The target is a DUF2188 family protein from a Chitinophaga species.

Target sequence: MPWYNGDYPPSYKNKPVKVRNKAVEIANALLAEGMPEGVAIATGLKRARETFSNKNANKSRKKPLSTKRSRAKSDDEDSHV

Starting minibinder: PSYRAARMRLRMMAEVVFDEPRREASSAGGIARLIVDQYWEDFERSGKYPISRREYRRILRSIIREIMA

Backbone model:
Amino acid sequence: MPWYNGDYPPSYKNKPVKVRNKAVEIANALLAEGMPEGVAIATGLKRARETFSNKNANKSRKKPLSTKRSRAKSDDEDSHV
Amino acid sequence: PSYRAARMRLRMMAEVVFDEPRREASSAGGIARLIVDQYWEDFERSGKYPISRREYRRILRSIIREIMA
Repeated sequence: MPWYNGDYPPSYKNKPVKVRNKAVEIANALLAEGMPEGVAIATGLKRARETFSNKNANKSRKKPLSTKRSRAKSDDEDSHV
Repeated sequence: PSYRAARMRLRMMAEVVFDEPRREASSAGGIARLIVDQYWEDFERSGKYPISRREYRRILRSIIREIMA
């Protein structure tokens, strides 16, 4: 049975809100495709946890590490031309 | 009929979630207990298969033994 308006299956009650909301979204879609309810609940939670456990995002934030405080303009400091 | 259908659904579910409880427990009984603790209420509330919590756990343990074999 699908879950709406902040509702969720009992097995999601201990999960962080972001994970739980995503899991419901996935589980509802799987139910619409005809998946058995118990399998849809379990699959939705697993997929949601994988989504939010993608913590390798440190590579996408590498830009802050390369903040170039030193100016490239100092290469020819004479700057007469 | 009802038992076999319940076992099929529980096998599909167990295969999906197996890796998580396996990290917490190494025996089929320990893994089954963790799955029961998390998912029994969902199964009970569906009302589709008239099996007891004890049978639910026993079926899961049997399935997990097959997965681990």

All structures and binding effects described here were computed, not measured.

## Step 1: A5E, R9E, Y39F

On binder helix 1, A5 made no lasting contact and R9 rested on target P36; on helix 2, Y39 lay against target S11 and A42. With A5E, R9E and Y39F in place, predicted binding was stronger than at the start, and this became the baseline.

E5 stayed free and E9 still met target P36, while F39 added target I41 and L45 to its partners. Dropping the hydroxyl may have suited this nonpolar patch, but the gain cannot be assigned to one mutation.

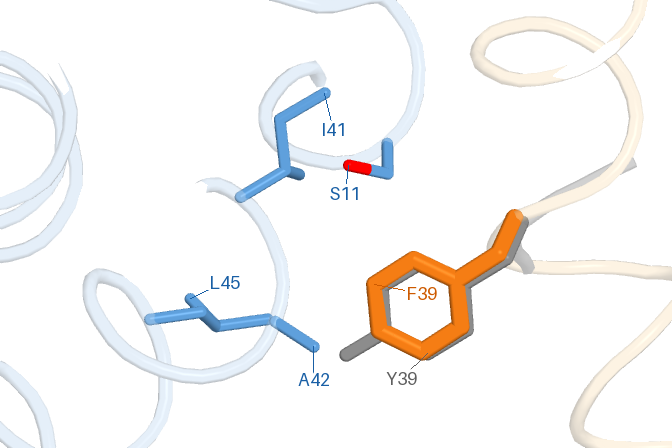
Y39F beside target S11, I41, A42 and L45, with the old side chain gray, the new one orange and target residues blue. Only one of the repeated predictions is pictured each time, with dashes for its possible hydrogen bonds; some don't hold up in repeat predictions, and the text doesn't count them.

## Step 2: E20R

E20R reversed the charge of a helix 1 glutamate salt-bridged to target R49. It was predicted to leave binding about the same, and the baseline stood. R20 found no steady partner, suggesting that the bridge was worth little.

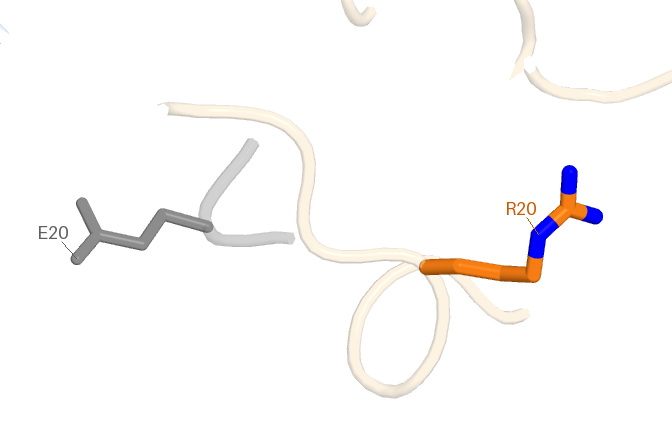
E20R, with the old binder superposed on the new pose and no target residue near enough to draw.

## Step 3: E41T

E41T replaced a helix 2 glutamate that lay against target P10 and paired with target K13. The variant's modelled interaction lost strength against the baseline, so it was dropped. T41 kept the proline contact but not the salt bridge, so this charge pair probably mattered.

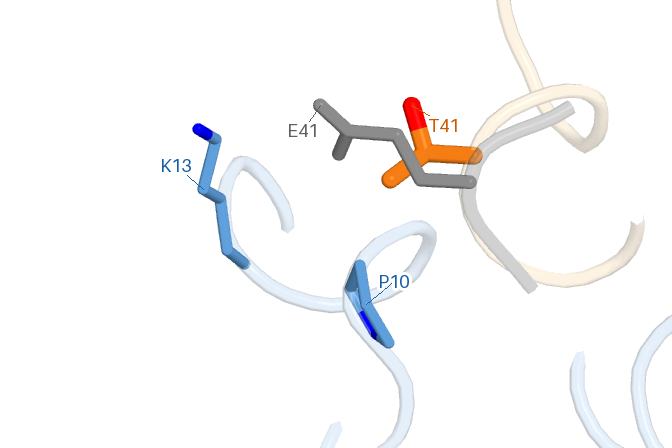
E41T with target P10 and K13.

## Step 4: M12S, M13Q, E41K

On helix 1, M12 covered target P36 and V39, and M13 grazed target G38, V39 and A42; binder E41 met target P10 and K13. Together, M12S, M13Q and E41K greatly weakened predicted binding and were discarded.

The binder could not be placed reliably. Lost nonpolar packing and a lysine facing target K13 are both plausible causes.

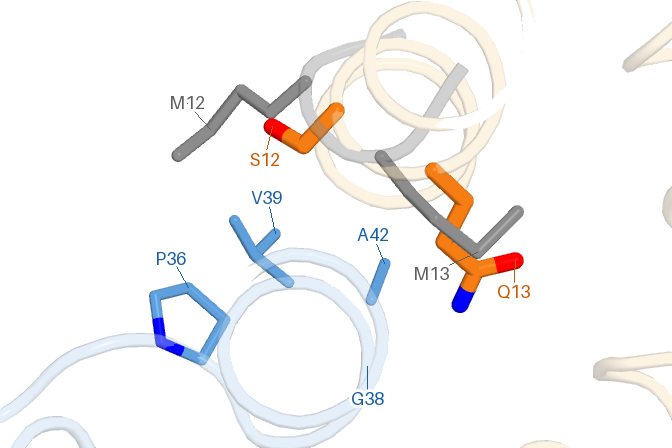
M12S and M13Q superposed on the earlier pose, with target P36, G38, V39 and A42.

## Step 5: D42I

On helix 2, D42 hydrogen-bonded to both the backbone and side chain of target S11, and nestled against that serine and target I41. Introduced into the binder, D42I gave a severely compromised predicted affinity and was rejected. No dependable binding mode emerged, perhaps because isoleucine's side chain can form neither hydrogen bond.

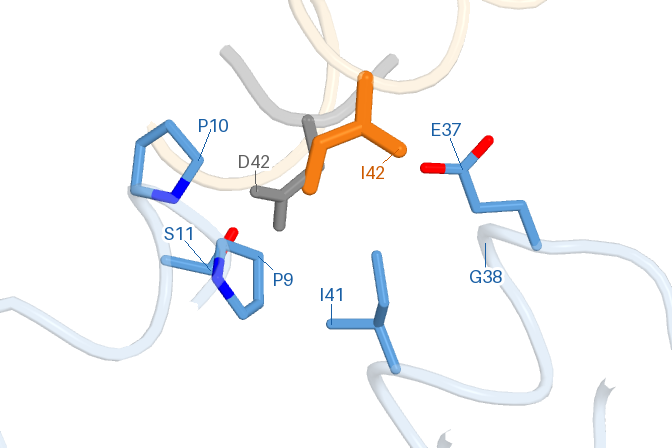
D42I with target P9, P10, S11, E37, G38 and I41.

## Step 6: R45D

R45D swapped a helix 2 arginine leaning on target P10 for a short acid. The prediction: essentially no change in binding, so the baseline stayed. D45 only brushed the proline, implying that the arginine's packing contributed little.

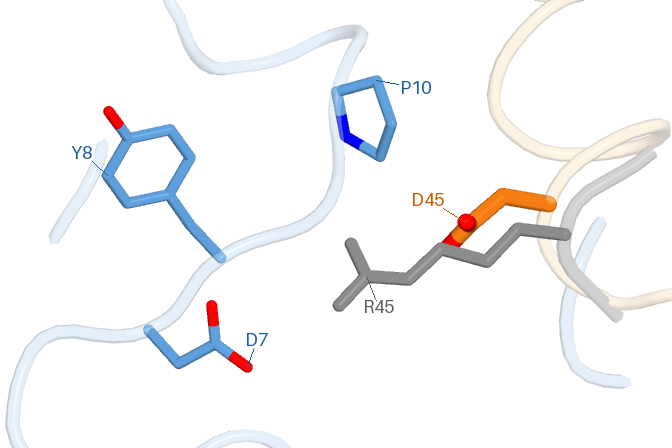
R45D with target D7, Y8 and P10.

## Step 7: V16L

On helix 1, V16 fitted against target A42, T43 and K46, with a backbone hydrogen bond to that lysine. With V16L in place, computed binding was weaker than for the baseline, and valine was retained.

L16 kept the hydrogen bond but packed only against target T43, and binder F39 lost target L45. The longer side chain probably fitted poorly and shifted the binder.

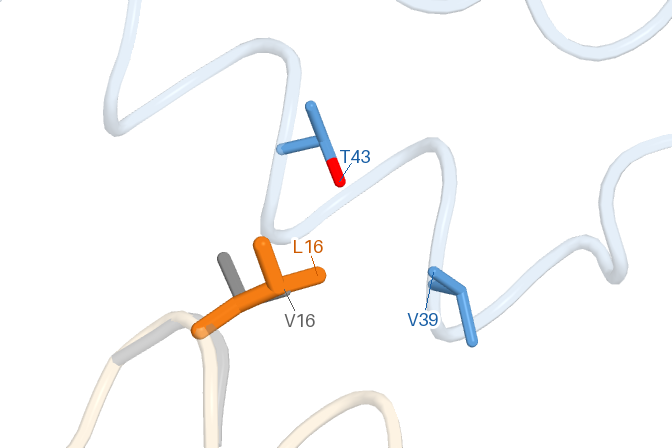
V16L with target V39 and T43, the old binder superposed on the new pose.

## Step 8: M13S, E41F, D42L

Binder M13 skimmed target G38, V39 and A42, while E41 bridged to target K13 and D42 bonded to target S11. The combination of M13S, E41F and D42L was predicted to weaken binding sharply and was set aside.

There was no trustworthy pose to inspect. Losing both acids is a likely cause, since replacing either alone had already hurt.

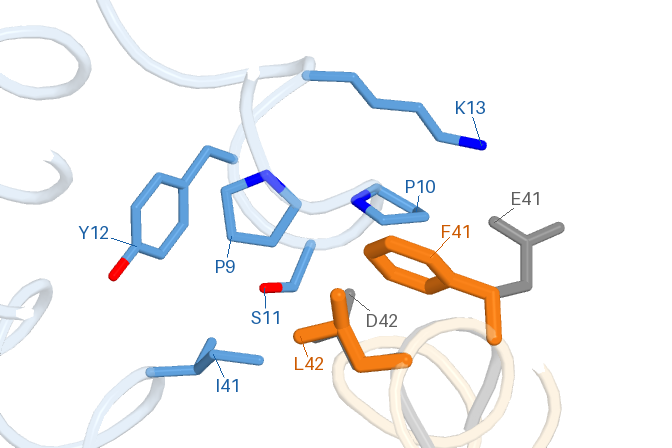
D42L and E41F superposed on the earlier pose, with target P9, P10, S11, Y12, K13 and I41.

## Step 9: V16T, D42E, R45Y

V16T put a hydroxyl where valine met target A42, T43 and K46; D42E lengthened the acid bonded to target S11; and R45Y replaced the arginine on target P10. This variant's predicted interaction lost a great deal of strength, and the baseline stood.

Its placement was uncertain, so contacts cannot explain the loss. Even conservative-looking mutations may disturb a close fit.

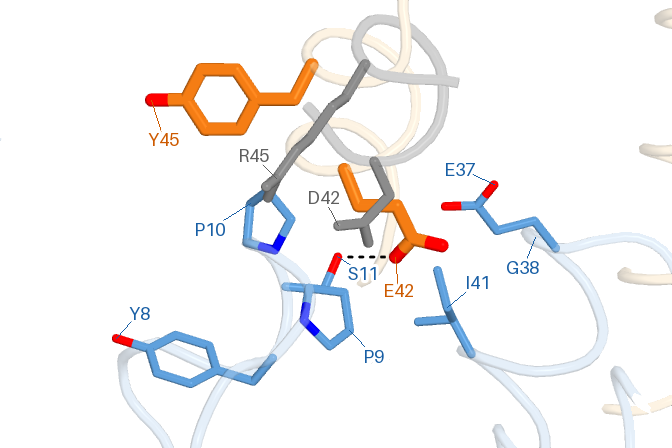
D42E and R45Y with target Y8, P9, P10, S11, E37, G38 and I41.

## Step 10: D42F

D42F substituted an aromatic ring for the aspartate holding target S11 and I41. It weakened modelled binding drastically and was not kept.

F42 lay against target E37 and I41, without the aspartate's hydrogen bonds. Binder Q38 gained a backbone hydrogen bond with target S11, and F39 lost target L45. Nonpolar packing apparently could not replace the polar anchor.

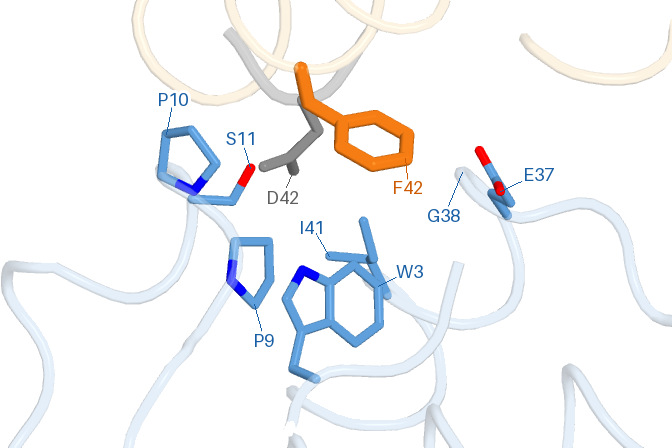
D42F with target W3, P9, P10, S11, E37, G38 and I41.

## Step 11: V16H, Q38L, D42Y

On helix 2, Q38 lightly touched target S11, K15 and L45, and D42 bonded to that serine; binder V16 sat against target A42, T43 and K46. Introduced together, V16H, Q38L and D42Y gave a far lower predicted affinity and were abandoned.

No convincing complex was obtained. Rings at two positions already sensitive to substitution may explain this, though the individual effects are unresolved.

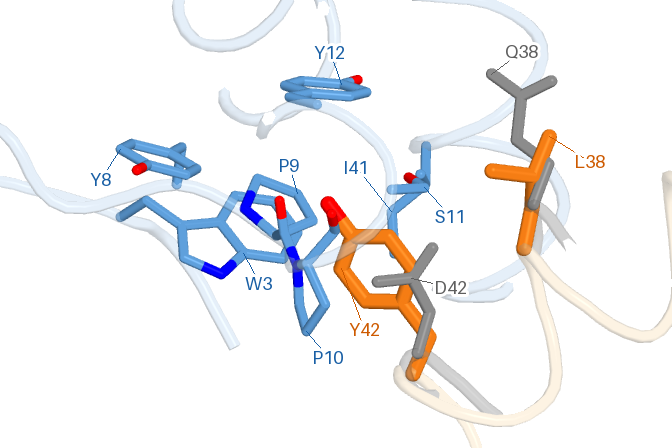
D42Y and Q38L superposed on the earlier pose, with target W3, Y8, P9, P10, S11, Y12 and I41.

## Step 12: V16A

V16A trimmed the valine seated against target A42, T43 and K46. The prediction: a worse binder, leaving the baseline unchanged.

A16 scarcely reached target V39, T43 and K46, although binder M13 gained packing with target A42, and D42 with target P10. Alanine seemed too small for a site where leucine had seemed too large.

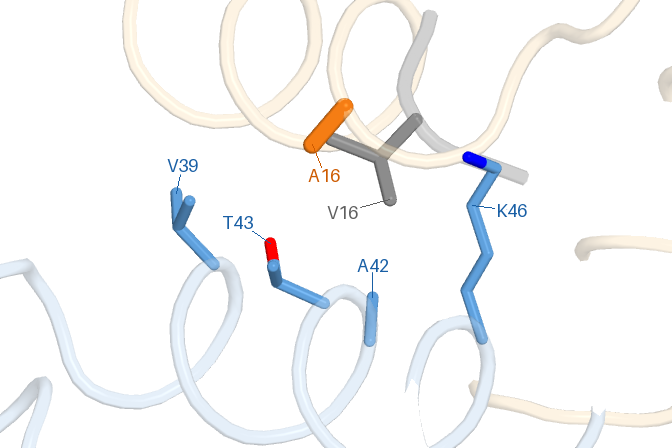
V16A with target V39, A42, T43 and K46.

## Step 13: E9I

E9I made the helix 1 residue resting on target P36 nonpolar. With it in place, predicted binding was weaker than for the baseline, so glutamate stayed.

I9 still met the proline and binder M13 gained target V39, so the contacts do not explain the loss. This position may simply prefer a polar side chain.

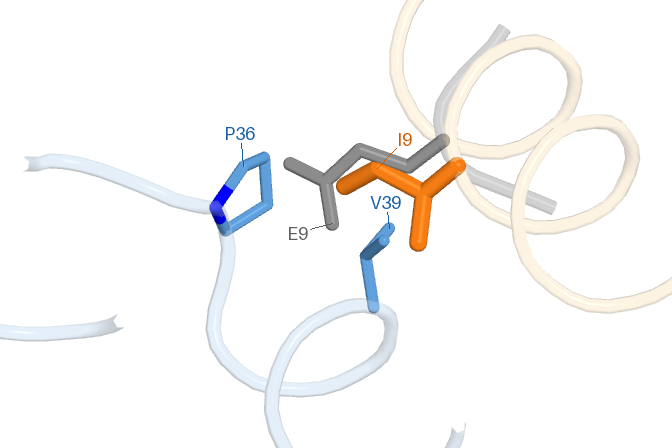
E9I with target P36 and V39.

## Step 14: D42E

D42E, now alone, added one methylene to the acid engaging target S11 and I41. It was predicted to weaken binding greatly and was rejected.

E42 kept both hydrogen bonds and packed against target P9, P10 and I41. Yet, as with D42F, binder Q38 gained a backbone hydrogen bond with target S11 and F39 lost target L45. The extra length probably displaced helix 2, suggesting that reach mattered as well as chemistry.

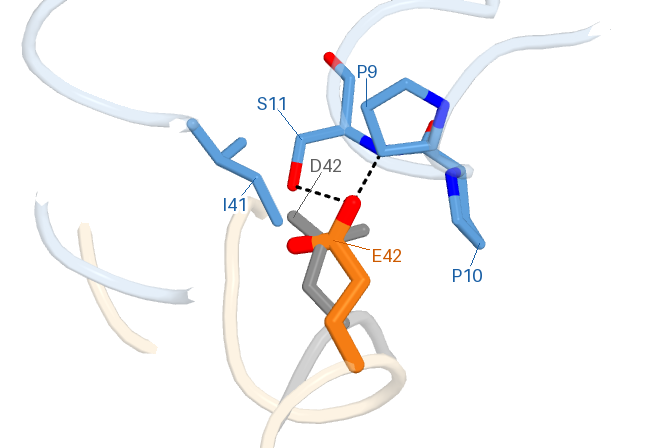
D42E with target P9, P10, S11 and I41.

## Step 15: E5A, Q38E, F39Y

E5A and F39Y restored two starting residues, one free of the target and one on its S11, I41, A42 and L45 patch. Q38E charged a residue grazing target S11, K15 and L45. The computed interaction kept roughly the strength of the baseline, which was retained.

E38 formed salt bridges with target K15 and R49, and binder E20 gained packing with target K46. However, Y39 lacked the target L45 contact, V16 lost its hydrogen bond to target K46, and binder R22 approached the like-charged target R49. Gains and losses may have cancelled.

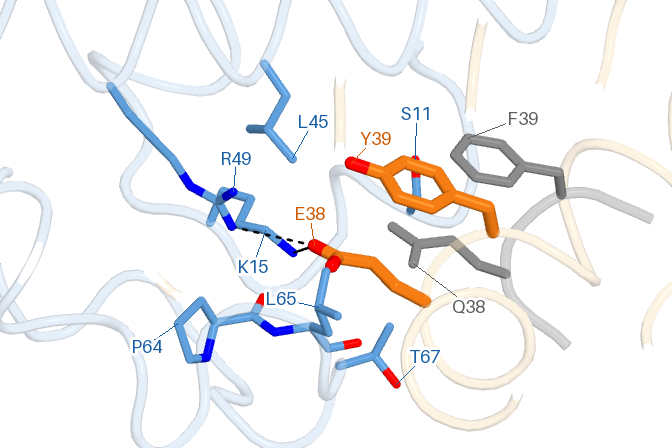
F39Y and Q38E with target S11, K15, L45, R49, P64, L65 and T67.

## Step 16: E24K

On helix 1, E24 had no steady contact with the target. E24K strengthened predicted binding and entered the baseline. K24 made no lasting contact either, so the interface offers no explanation; altered charge balance within the binder is one possibility.

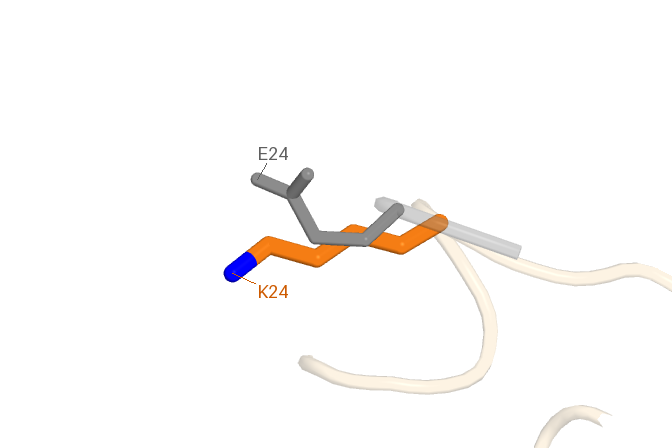
E24K, with no target residue close enough to show.

## Step 17: P21A

P21, also on helix 1, did not engage the target. Introduced into the binder, P21A gave an improved predicted affinity and was carried forward.

A21 remained unengaged, and binder V17 even lost its packing with target A42. Proline interrupts helical hydrogen bonding, so alanine may have steadied the helix carrying V16.

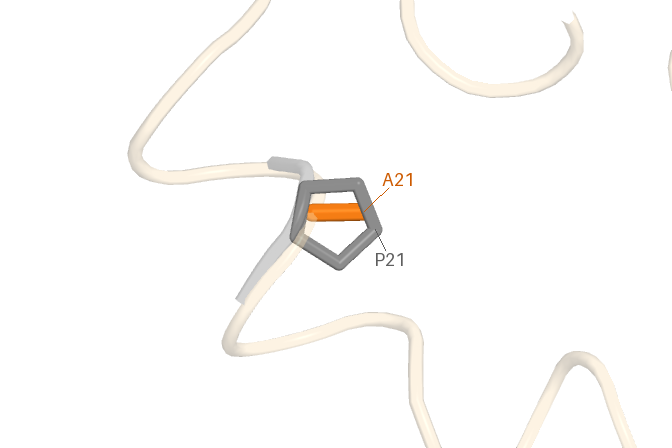
P21A, with the old binder superposed on the new pose and no target residue within drawing range.

## Step 18: M13L, V16A, I67T

M13L altered the methionine skimming target G38, V39 and A42; V16A shortened the valine on target A42, T43 and K46; and I67T changed a helix 3 residue outside the interface. The prediction: a worse binder, and none was kept.

L13 still only skimmed the same residues, T67 stayed free, and A16 merely brushed target T43 and K46. V16A probably contributed, having hurt on its own.

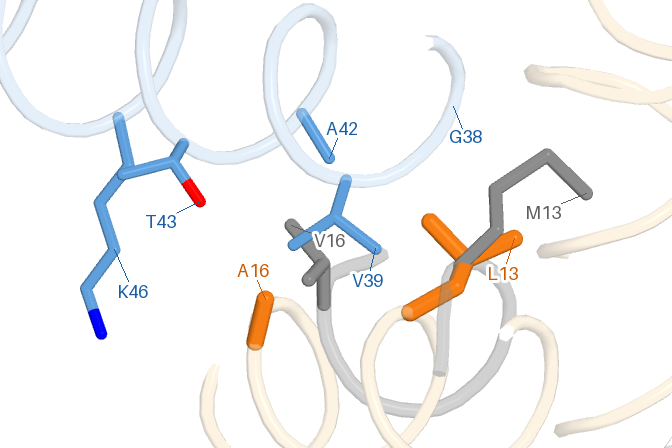
V16A and M13L with target G38, V39, A42, T43 and K46.

## Step 19: A6L

On helix 1, A6 had no consistent target partner. With A6L in place, modelled binding was stronger than for the baseline, and the mutation was kept. L6 had no partner either, so contacts do not account for the gain; it may have improved the binder's own packing.

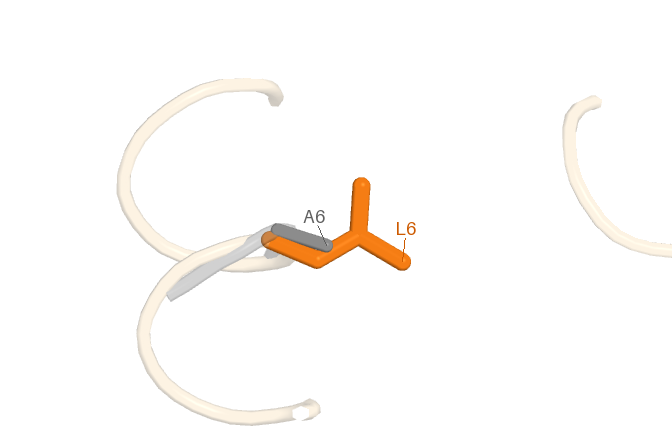
A6L, with no target residue near enough to draw.

## The final design

The best design carried A5E, A6L, R9E, P21A, E24K and Y39F. It was predicted to bind far better than the starting design, with a confidently modelled interface.

Final sequence: PSYRELRMELRMMAEVVFDEARRKASSAGGIARLIVDQFWEDFERSGKYPISRREYRRILRSIIREIMA

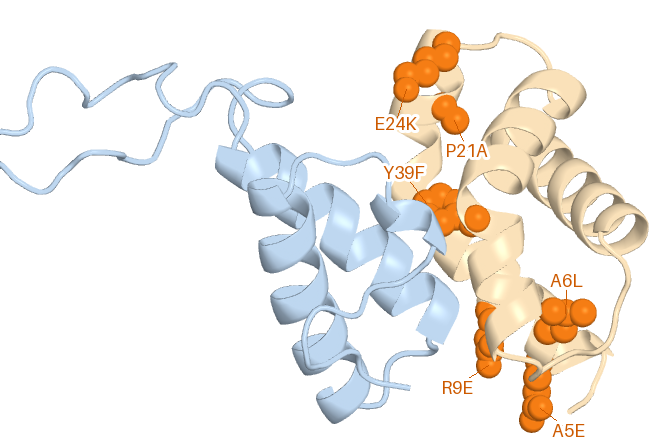
The whole final complex, with the target pale blue, the binder pale orange and side chains that differ from the start as orange spheres.

## What this target wants

Above all, the predictions favor aspartate at binder position 42, hydrogen-bonded to target S11; every replacement fared far worse, even glutamate. They also favor glutamate at 41 to pair with target K13, and valine at 16 to fit target A42, T43 and K46.

Around these, the best design had phenylalanine at 39 against target S11, I41 and A42, and methionines at 12 and 13 against target V39 and G38, though none was tested alone. Glutamate was preferred to isoleucine at binder position 9, whereas 20 and 45 tolerated charge reversal.

The predictions argue against resizing binder V16 or D42, removing the charge of E41, or trading polar anchors for hydrophobic bulk. Away from the target, they favor a helix 1 with leucine at 6, lysine at 24 and alanine in place of proline at 21.